# Designing a minibinder for a cupin domain

Target sequence: MTEHTYLRTHDLAAEHLLIDLGEAVTELHGLVPDSQDRSAVTLVKQGGLSVVLTHLHAGGTLAEHSAPGATTVQVLDGHVRIRVGDDTIEVPAGRLVAFDARVRHSVEALEDSVLLLTLAQAPA

Starting binder: QTELTIRTFNLGFFQGKNDYMDVYLVDEKGKEYPFHVPKSEVKEDPEYLTYTLNVKDVPKGTYEVAAVFRSPDPKYRGQILDITDDDKVTVN

Structure prediction before any mutation:
């Protein structure tokens, strides 16, 4: 069986979409070996909205970045540390951090973590 | 058209200077056209990553873009799909 180096399991855009996050997490974990420090898949990409499911092993990171529009980092499982300028915010499962446009931030997983990233793009 | 410029969101997936992306242009039938893009050839802004693909041998048409971020250390591999801007890309 030929193994693809990327996955697409759902339509990314439609008049409406239903996404089961539990199933999405299970699929992501089933396709990514335990030895990888992270993985991600785009679940929605439509009309300036992007929704990305991300898994980080403990110690895994997202380097400092921002977005042209508002962004959220929602922790579905685990515990991350987010740096915003000189501030550090610890975010366990059940919490969400929202960022205004162009606010730089980085993420470090303190334990194996599953994140839902939502990005709104400012109009062109 | 021989070159196609891609802009995508920067989500902080590059880890080190020797990282790279395996990038795929995917047509409506699922056929993949692969490209190797070293981090050194990517313009990195806080909001966007911008890079250029040699599309000389890619048929005219509309494509989805898939990018897989990779590191030379096999322990640090990631898979990111379809993180371009809102539109599909076109090879003219």
């Amino acid at each position: 069986m030929t193994e693809h180096t990327y996955l697409r399991t759902h339509d990314l855009a439609a008049e409406h979409l239903l996404i089961d996050l539990g199933e999405a997490v299970t699929e992501l974990h089933g396709l990514v070996p335990d030895s990888q420090d992270r993985s991600a898949v785009t679940l929605v990409k439509q009309g300036g909205l992007s929704v990305v499911l991300t898994h980080l092993h403990a110690g895994g990171t997202l380097a400092e970045h921002s977005a042209p529009g508002a962004t959220t980092v929602q922790v579905l499982d685990g515990h991350v540390r987010i740096r915003v300028g000189d501030d550090t915010i610890e975010v366990p499962a059940g919490r969400l951090v929202a960022f205004d446009a162009r606010v730089r931030h980085s993420v470090e997983a303190l334990e194996d973590s599953v994140l839902l990233l939502t990005l709104a793009q400012a109009p062109a | 058209q021989t070159e196609l410029t891609i802009r995508t969101f920067n989500l902080g997936f590059f880890q080190g200077k020797n990282d790279y992306m395996d990038v795929y242009l995917v047509d409506e039938k699922g056929k993949e056209y692969p490209f190797h893009v070293p981090k050194s050839e990517v313009k990195e802004d806080p909001e966007y990553l911008t890079y250029t693909l040699n599309v000389k041998d890619v048929p005219k048409g509309t494509y989805e873009v898939a990018a897989v971020f990779r590191s030379p250390d096999p322990k640090y591999r990631g898979q990111i799909l379809d993180i371009t801007d809102d539109d599909k890309v076109t090879v003219n």

The target is a cupin type-2 domain-containing protein from Chloroflexota, and the binder has 92 residues. Binder residues 9 to 15 lie against target strands and loops around Arg38, Ala63 and Leu119. Binder residues 46 to 48 meet the target loop from Ser66 to Pro68, while several binder strands touch target Tyr6.

All structures and binding outcomes here come from computation, not experiment. Each variant makes substitutions in the parent sequence, the best binder up to that point.

## 1. Pro46 to Glu

Q: Binder loop residue Pro46 shares a backbone hydrogen bond with target Ser66 and rests against target Arg104. Is Pro46 to Glu beneficial, detrimental or neutral?

A: Neutral, by prediction, so the parent stays. Glu46 keeps both contacts and adds a salt bridge to Arg104. Binder Glu47 loses its hydrogen bond to Ser66, which may cancel the gain.

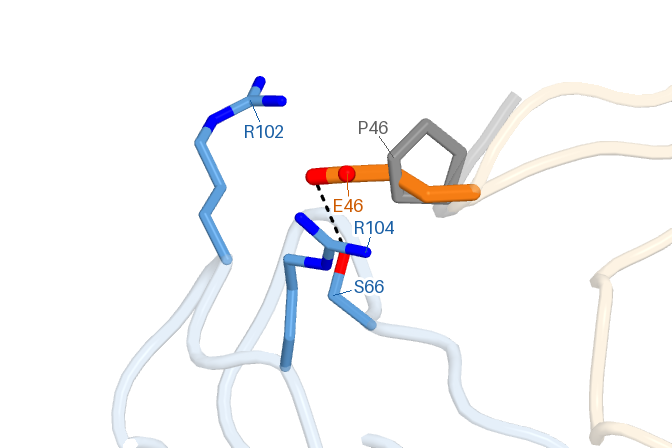
Pro46 to Glu beside target Ser66, Arg102 and Arg104, with the old side chain gray, the new one orange and target residues blue. Each close-up shows one of several predicted models, with close polar atoms joined by dashes; the text goes by what most predictions agree on, which may be fewer bonds.

## 2. Arg7 to Tyr

Q: Arg7, in the binder's first strand, has no lasting target contact. If it became Tyr, would binding suffer?

A: Yes, predicted binding suffers badly. Tyr7 finds no steady partner either, but the binder shifts, breaking backbone hydrogen bonds from its Gly12 and Phe13 to target Ala63 and Arg38. Arg7 may support this loop indirectly.

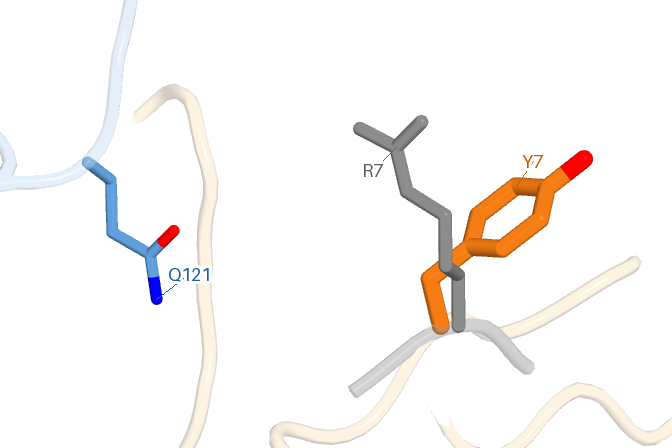
Arg7 to Tyr, with target Gln121.

## 3. Pro46 to Glu, Glu47 to Asp

Q: Binder Pro46 touches target Ser66 and Arg104. Its neighbor Glu47 hydrogen-bonds to Ser66 and lies against target Ala67 and Pro68. Is binding better after Pro46 to Glu and Glu47 to Asp?

A: No, it is predicted to be worse. The new residues form salt bridges with target Arg104 and Arg102, respectively, but Asp47 loses Ser66 and Pro68. Since Glu46 alone is neutral, the shorter Asp is the likely cause.

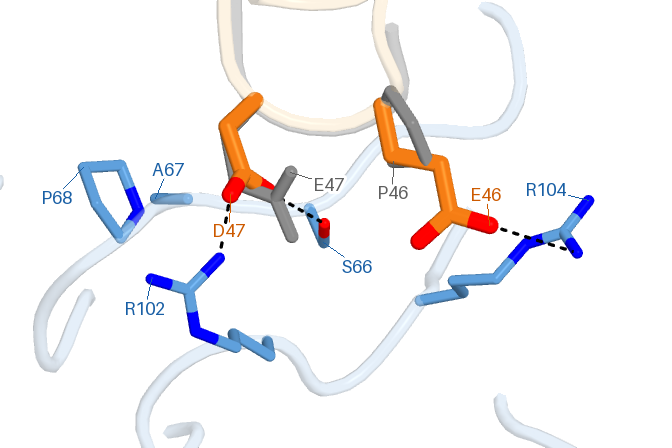
Pro46 to Glu and Glu47 to Asp, with target Ser66, Pro68, Arg102 and Arg104.

## 4. Asp85 to Glu

Q: Binder loop residue Asp85 only grazes target Lys45. Is Asp85 to Glu a good or bad idea for binding?

A: A good idea: predicted affinity rises, and this variant becomes the parent sequence. Glu85 hydrogen-bonds to target Gln121, plausibly because its extra methylene gives it the reach.

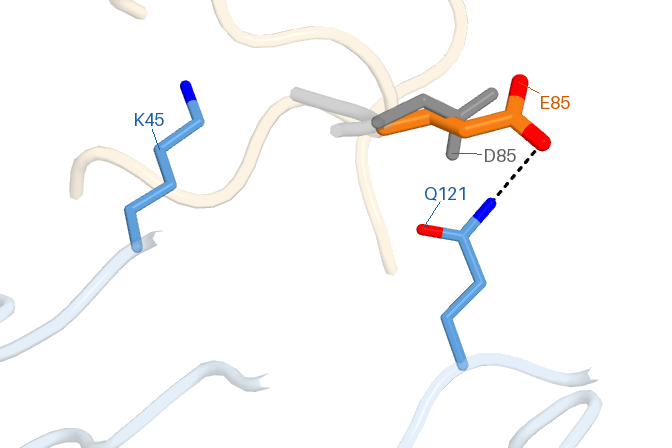
Asp85 to Glu, with target Lys45 and Gln121.

## 5. Ile80 to Thr

Q: Ile80, in binder strand 7, touches target Val32 and shares a backbone hydrogen bond with target Ala40. If I introduce Thr, does binding go down?

A: No, it is expected to hold steady, and the parent is kept. Thr80 only brushes Ala40. Like Ile, it is branched at the beta carbon and suits a strand, which may make it an adequate replacement.

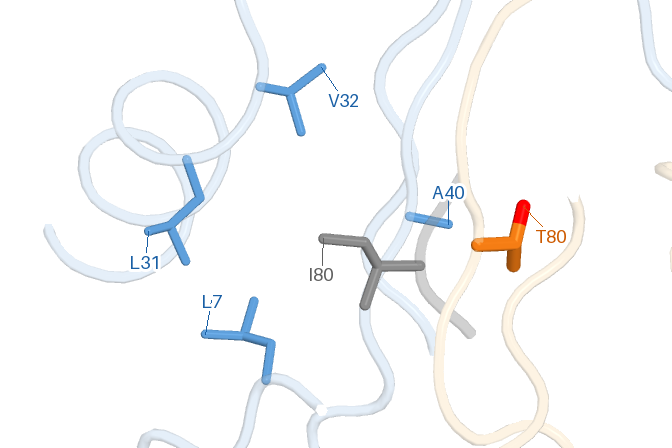
Ile80 to Thr, with target Val32 and Ala40.

## 6. Leu11 to Trp

Q: Binder loop residue Leu11 sits against target Val52. In which direction does Leu11 to Trp shift affinity?

A: Neither; predicted affinity is about unchanged, so Leu stays. Trp11 spreads across target Ser50, Val52, Leu117 and Leu119, but binder Phe13 loses packing with target Arg38 and Thr54. The larger ring may gain contact at its neighbor's expense.

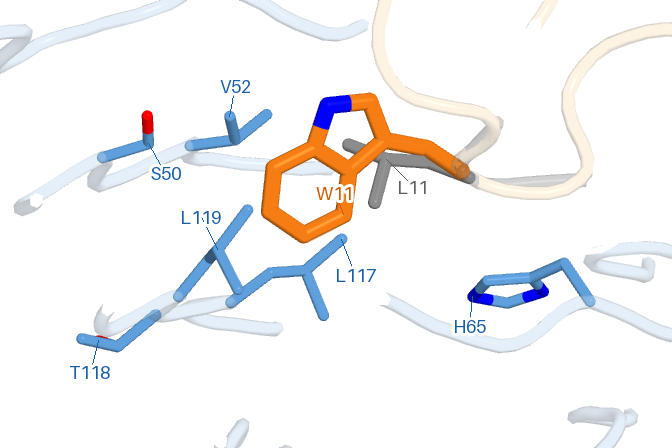
Leu11 to Trp, with target Ser50, Val52, Leu117 and Leu119.

## 7. Glu47 to Leu, Leu81 to Met

Q: Binder Glu47 lies along target residues 66 to 68, with a hydrogen bond to Ser66 and a salt bridge to Arg102. Binder Leu81, in strand 7, touches target Val52. Are Glu47 to Leu and Leu81 to Met together beneficial, detrimental or neutral?

A: Detrimental, by prediction. Leu47 keeps the packing but cannot make either polar interaction. Met81 meets target Tyr6 and forms a backbone hydrogen bond to target Thr42. Losing Glu47's carboxylate is a plausible cost, though neither substitution is tested alone.

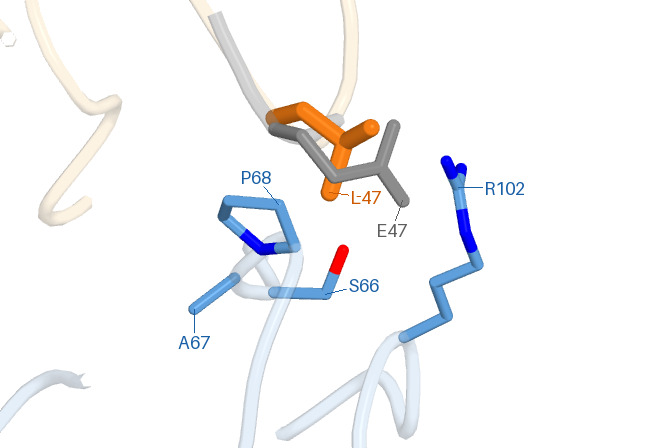
Glu47 to Leu, with target Ser66, Ala67, Pro68 and Arg102.

## 8. Met21 to Pro

Q: Met21, in binder strand 2, makes no consistent target contact. Would binding suffer if it became Pro?

A: Yes, severely, in the prediction. Pro21 also lacks a target partner, and the binder changes position. Proline has no backbone NH and restricts the chain's angles, so it probably distorts the strand.

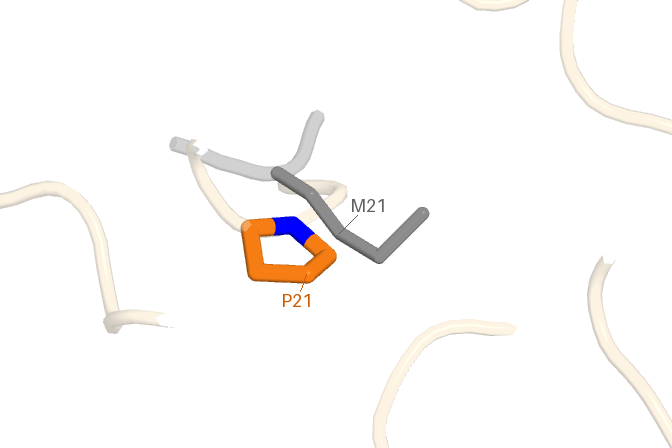
Met21 to Pro, with no target residue near enough to draw.

## 9. Asp82 to Pro

Q: Binder loop residue Asp82 makes a backbone hydrogen bond to target Thr42. Is binding better after Asp82 to Pro, or not?

A: It is not; computed binding worsens. Pro82 hardly meets Thr42. The lost hydrogen bond probably matters, as may the removal of a negative charge near target Arg8 and Lys45.

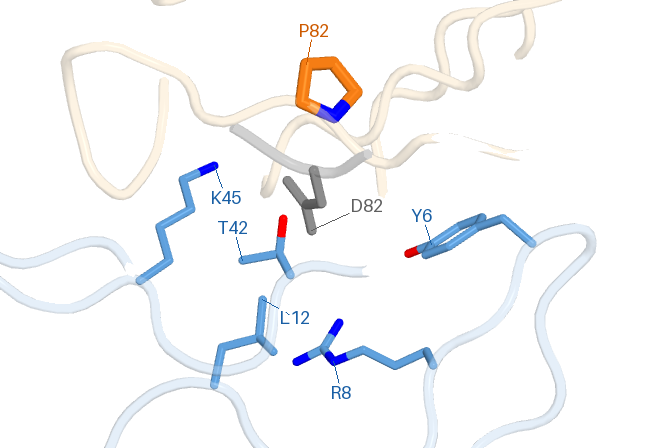
Asp82 to Pro, with target Arg8, Thr42 and Lys45.

## 10. Ala66 to Leu, Gln79 to Phe

Q: Ala66, in binder strand 6, touches target Tyr6. Gln79, in strand 7, packs against and hydrogen-bonds to target Arg38. Are Ala66 to Leu and Gln79 to Phe a good or bad idea?

A: A good idea: modelled affinity rises, and both enter the parent sequence. Leu66 has no stable target contact. Phe79 nestles against target Leu28, Leu31, Val32 and Ser39, and its backbone pairs with target Arg38 and Ala40. Burying a ring on this hydrophobic patch could explain the gain, but the two substitutions cannot be credited separately.

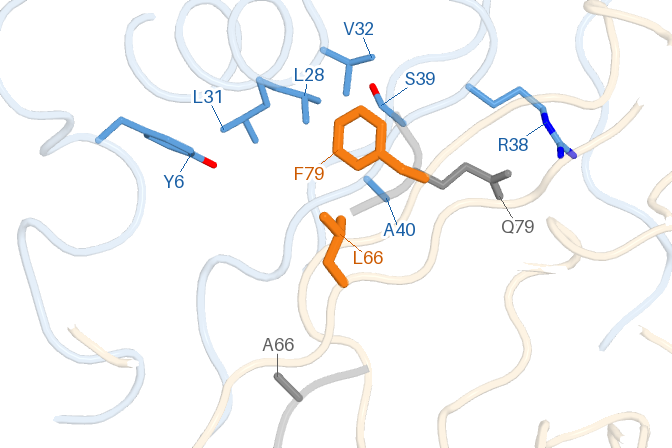
Ala66 to Leu and Gln79 to Phe, with target Tyr6, Leu28, Leu31, Val32 and Arg38.

## 11. Phe69 to Tyr, Asp86 to Asn

Q: Phe69, in binder strand 6, skims target Arg38, and binder loop residue Asp86 makes a backbone hydrogen bond to target Lys45. If I introduce Tyr69 and Asn86, does binding go down?

A: Yes, predicted binding drops. Tyr69 gains a hydrogen bond to Arg38, but Asn86 loses its bond to Lys45, as does binder Asp82 its salt bridge. Less negative charge near that lysine may be responsible, although Tyr69 could contribute.

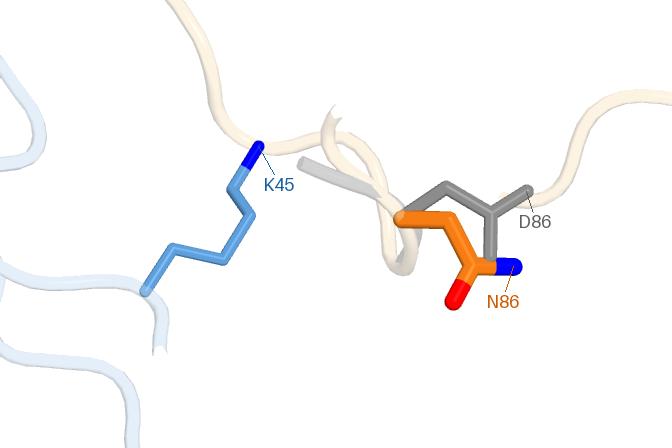
Asp86 to Asn, with target Lys45.

## 12. Asp86 to Ala

Q: Binder Asp86 bonds to target Lys45 through the backbone. Which way does Asp86 to Ala shift affinity?

A: Downward, in the prediction. Ala86 keeps that bond, so its direct contacts do not explain the decline. Both variants at this position remove a carboxylate, which may attract Lys45 or shape the binder loop.

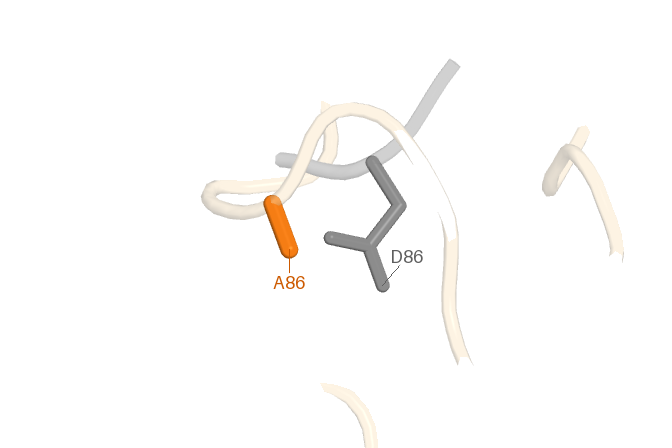
Asp86 to Ala, with no target residue within drawing range.

## 13. Asp82 to Gly

Q: In the current parent, Asp82 forms salt bridges with target Arg8 and Lys45, plus its backbone hydrogen bond to target Thr42. Is Asp82 to Gly beneficial, detrimental or neutral?

A: It is predicted to be strongly detrimental. Gly82 loses all three interactions. Since both rigid Pro and flexible Gly fare poorly, Asp probably supplies a useful charge while holding the backbone against Thr42.

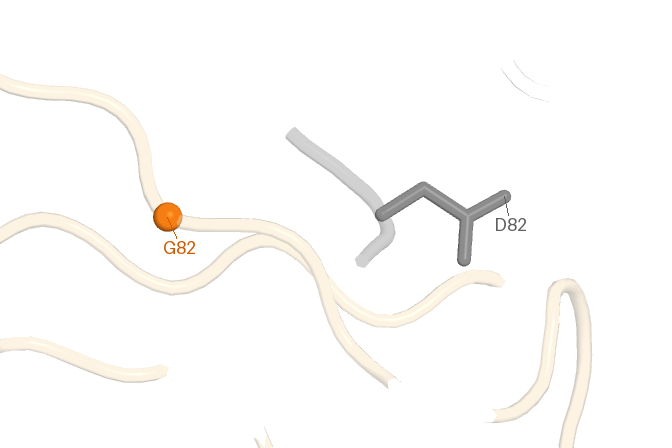
Asp82 to Gly, with the old binder overlaid on the new pose and no target residue close enough to show.

## 14. Gly12 to Glu

Q: Binder loop residue Gly12 shares a backbone hydrogen bond with target Ala63. If it became Glu, would binding suffer?

A: Yes, expected binding falls sharply. Glu12 touches Ala63, but its backbone bonds to target Arg38 instead. The binder moves, and its Phe13 loses its own bond to Arg38. This close backbone approach probably leaves little room for a side chain.

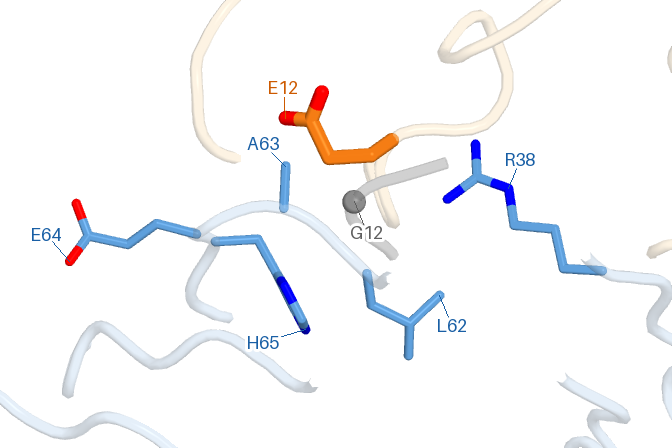
Gly12 to Glu, with target Arg38, Ala63 and His65.

## 15. Leu81 to Lys

Q: Binder Leu81 now touches target Leu7 and Val41 and pairs its backbone with target Ala40 and Thr42. Is binding better after Leu81 to Lys?

A: Better, yes, by prediction, and this becomes the parent sequence. Lys81 retains the backbone pairing, lies against target Tyr6 and Val41, and hydrogen-bonds to the Tyr6 backbone. Its long chain packs while its amine offers a donor that Leu and Met lack, apparently outweighing repulsion from nearby target Arg8.

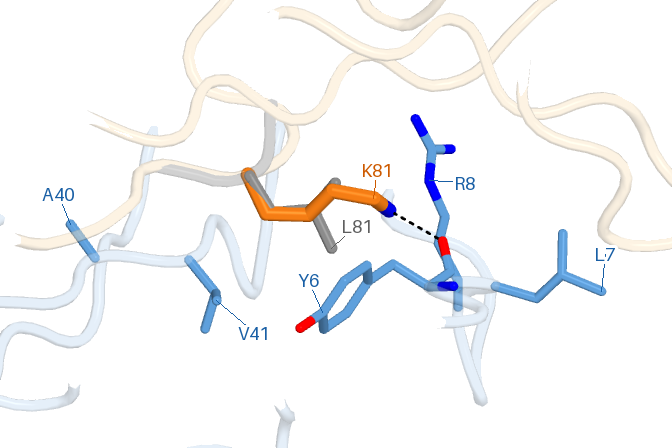
Leu81 to Lys, with target Tyr6, Arg8, Ala40 and Val41.

## 16. Phe9 to Tyr, Ile83 to Arg

Q: Phe9, in binder strand 1, touches target Pro68, Leu119 and Gln121. Binder loop residue Ile83 sits among target Ala40, Val41, Thr42 and Val52. Are Phe9 to Tyr and Ile83 to Arg a good or bad idea?

A: A bad idea; predicted binding drops steeply. Tyr9 keeps Pro68 and hydrogen-bonds to Gln121 but loses Leu119. Arg83 hydrogen-bonds to target Ser50 and retains only Val52 of its old partners. The new bonds probably cannot repay the lost hydrophobic packing, though either substitution could dominate.

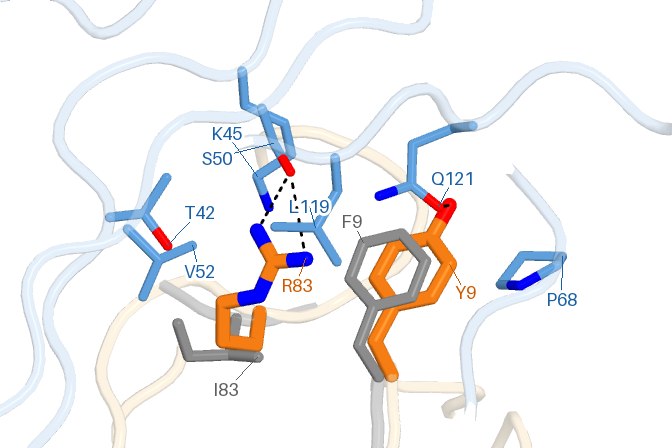
Phe9 to Tyr and Ile83 to Arg, with target Ser50, Val52, Pro68, Leu119 and Gln121.

## 17. Ile80 to Glu

Q: Binder Ile80 now makes only slight contact with target Ala40. If I introduce Glu, does binding go down?

A: Yes, computed binding drops a long way. Glu80 has only glancing contacts with target His4, Thr5 and residues 38 to 40, and binder Phe79 loses target Leu31. Thr is tolerated here, so an unpaired charge or the loss of beta branching is a likelier cause than polarity alone.

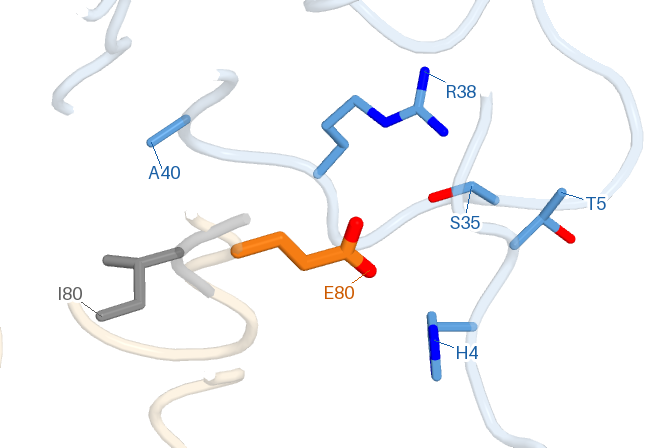
Ile80 to Glu, with target His4, Thr5, Arg38 and Ala40.

## 18. Gly30 to Glu, Phe79 to Gln

Q: Binder Gly30, in strand 3, grazes target Leu7. Binder Phe79 packs against target Leu28, Leu31, Pro33 and Ser39, with backbone bonds to target Arg38 and Ala40. Which way do Gly30 to Glu and Phe79 to Gln shift affinity?

A: Far downward, by prediction. Glu30 only brushes target Tyr6 and Arg8. Gln79 keeps the backbone pairing and bonds to the target Thr5 backbone, but leaves the hydrophobic patch. This fits a role for Phe79, although replacing Gly30 could also strain the binder.

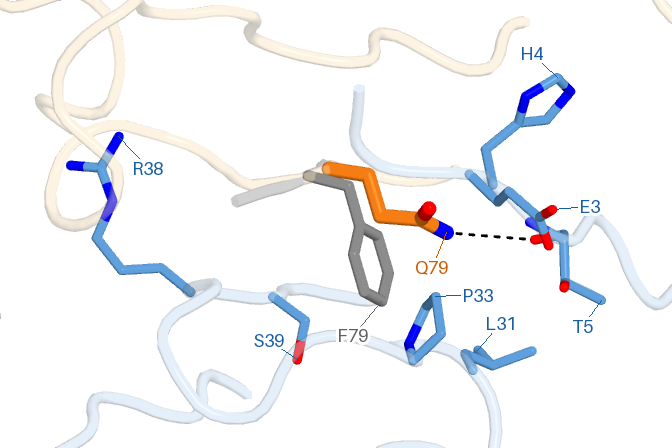
Phe79 to Gln, with target Thr5, Leu31, Pro33, Arg38 and Ser39.

## What this target wants

The best design is variant 15, which carries Ala66 to Leu, Gln79 to Phe, Leu81 to Lys and Asp85 to Glu. It is predicted to bind far better than the starting binder, with a confidently modelled interface.

Final binder: QTELTIRTFNLGFFQGKNDYMDVYLVDEKGKEYPFHVPKSEVKEDPEYLTYTLNVKDVPKGTYEVLAVFRSPDPKYRGFIKDITEDDKVTVN

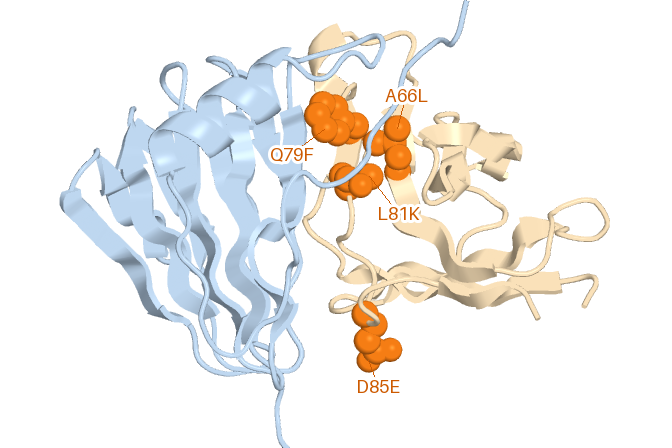
The final complex, with the target pale blue, the binder pale orange and side chains that differ from the start as orange spheres.

The predictions favor a binder strand that pairs with the target backbone from Arg38 to Thr42. In and just beyond it, they favor an aromatic ring at 79 for target Leu28 and Leu31, Ile or Thr at 80, Lys at 81 to reach target Tyr6, Asp at 82 near target Arg8, and hydrophobic Ile at 83. Acidic residues suit binder positions 85 and 86, although Glu85's bond to target Gln121 does not persist in the final model.

Elsewhere, they favor keeping binder Phe9 against target Pro68 and Leu119, Gly12 against the target Ala63 backbone, Phe13 beside target Arg38, and Glu47 reaching target Ser66 and Arg102. Extra bulk at binder position 11 or an extra salt bridge at 46 brings no predicted gain. The changes to avoid are Glu at 12 or 80, removal of the acids at 82 and 86, and probably polar replacements on the hydrophobic patches. Tyr7 and Pro21 are also disfavored: even binder positions with no steady target contact can move the whole interface.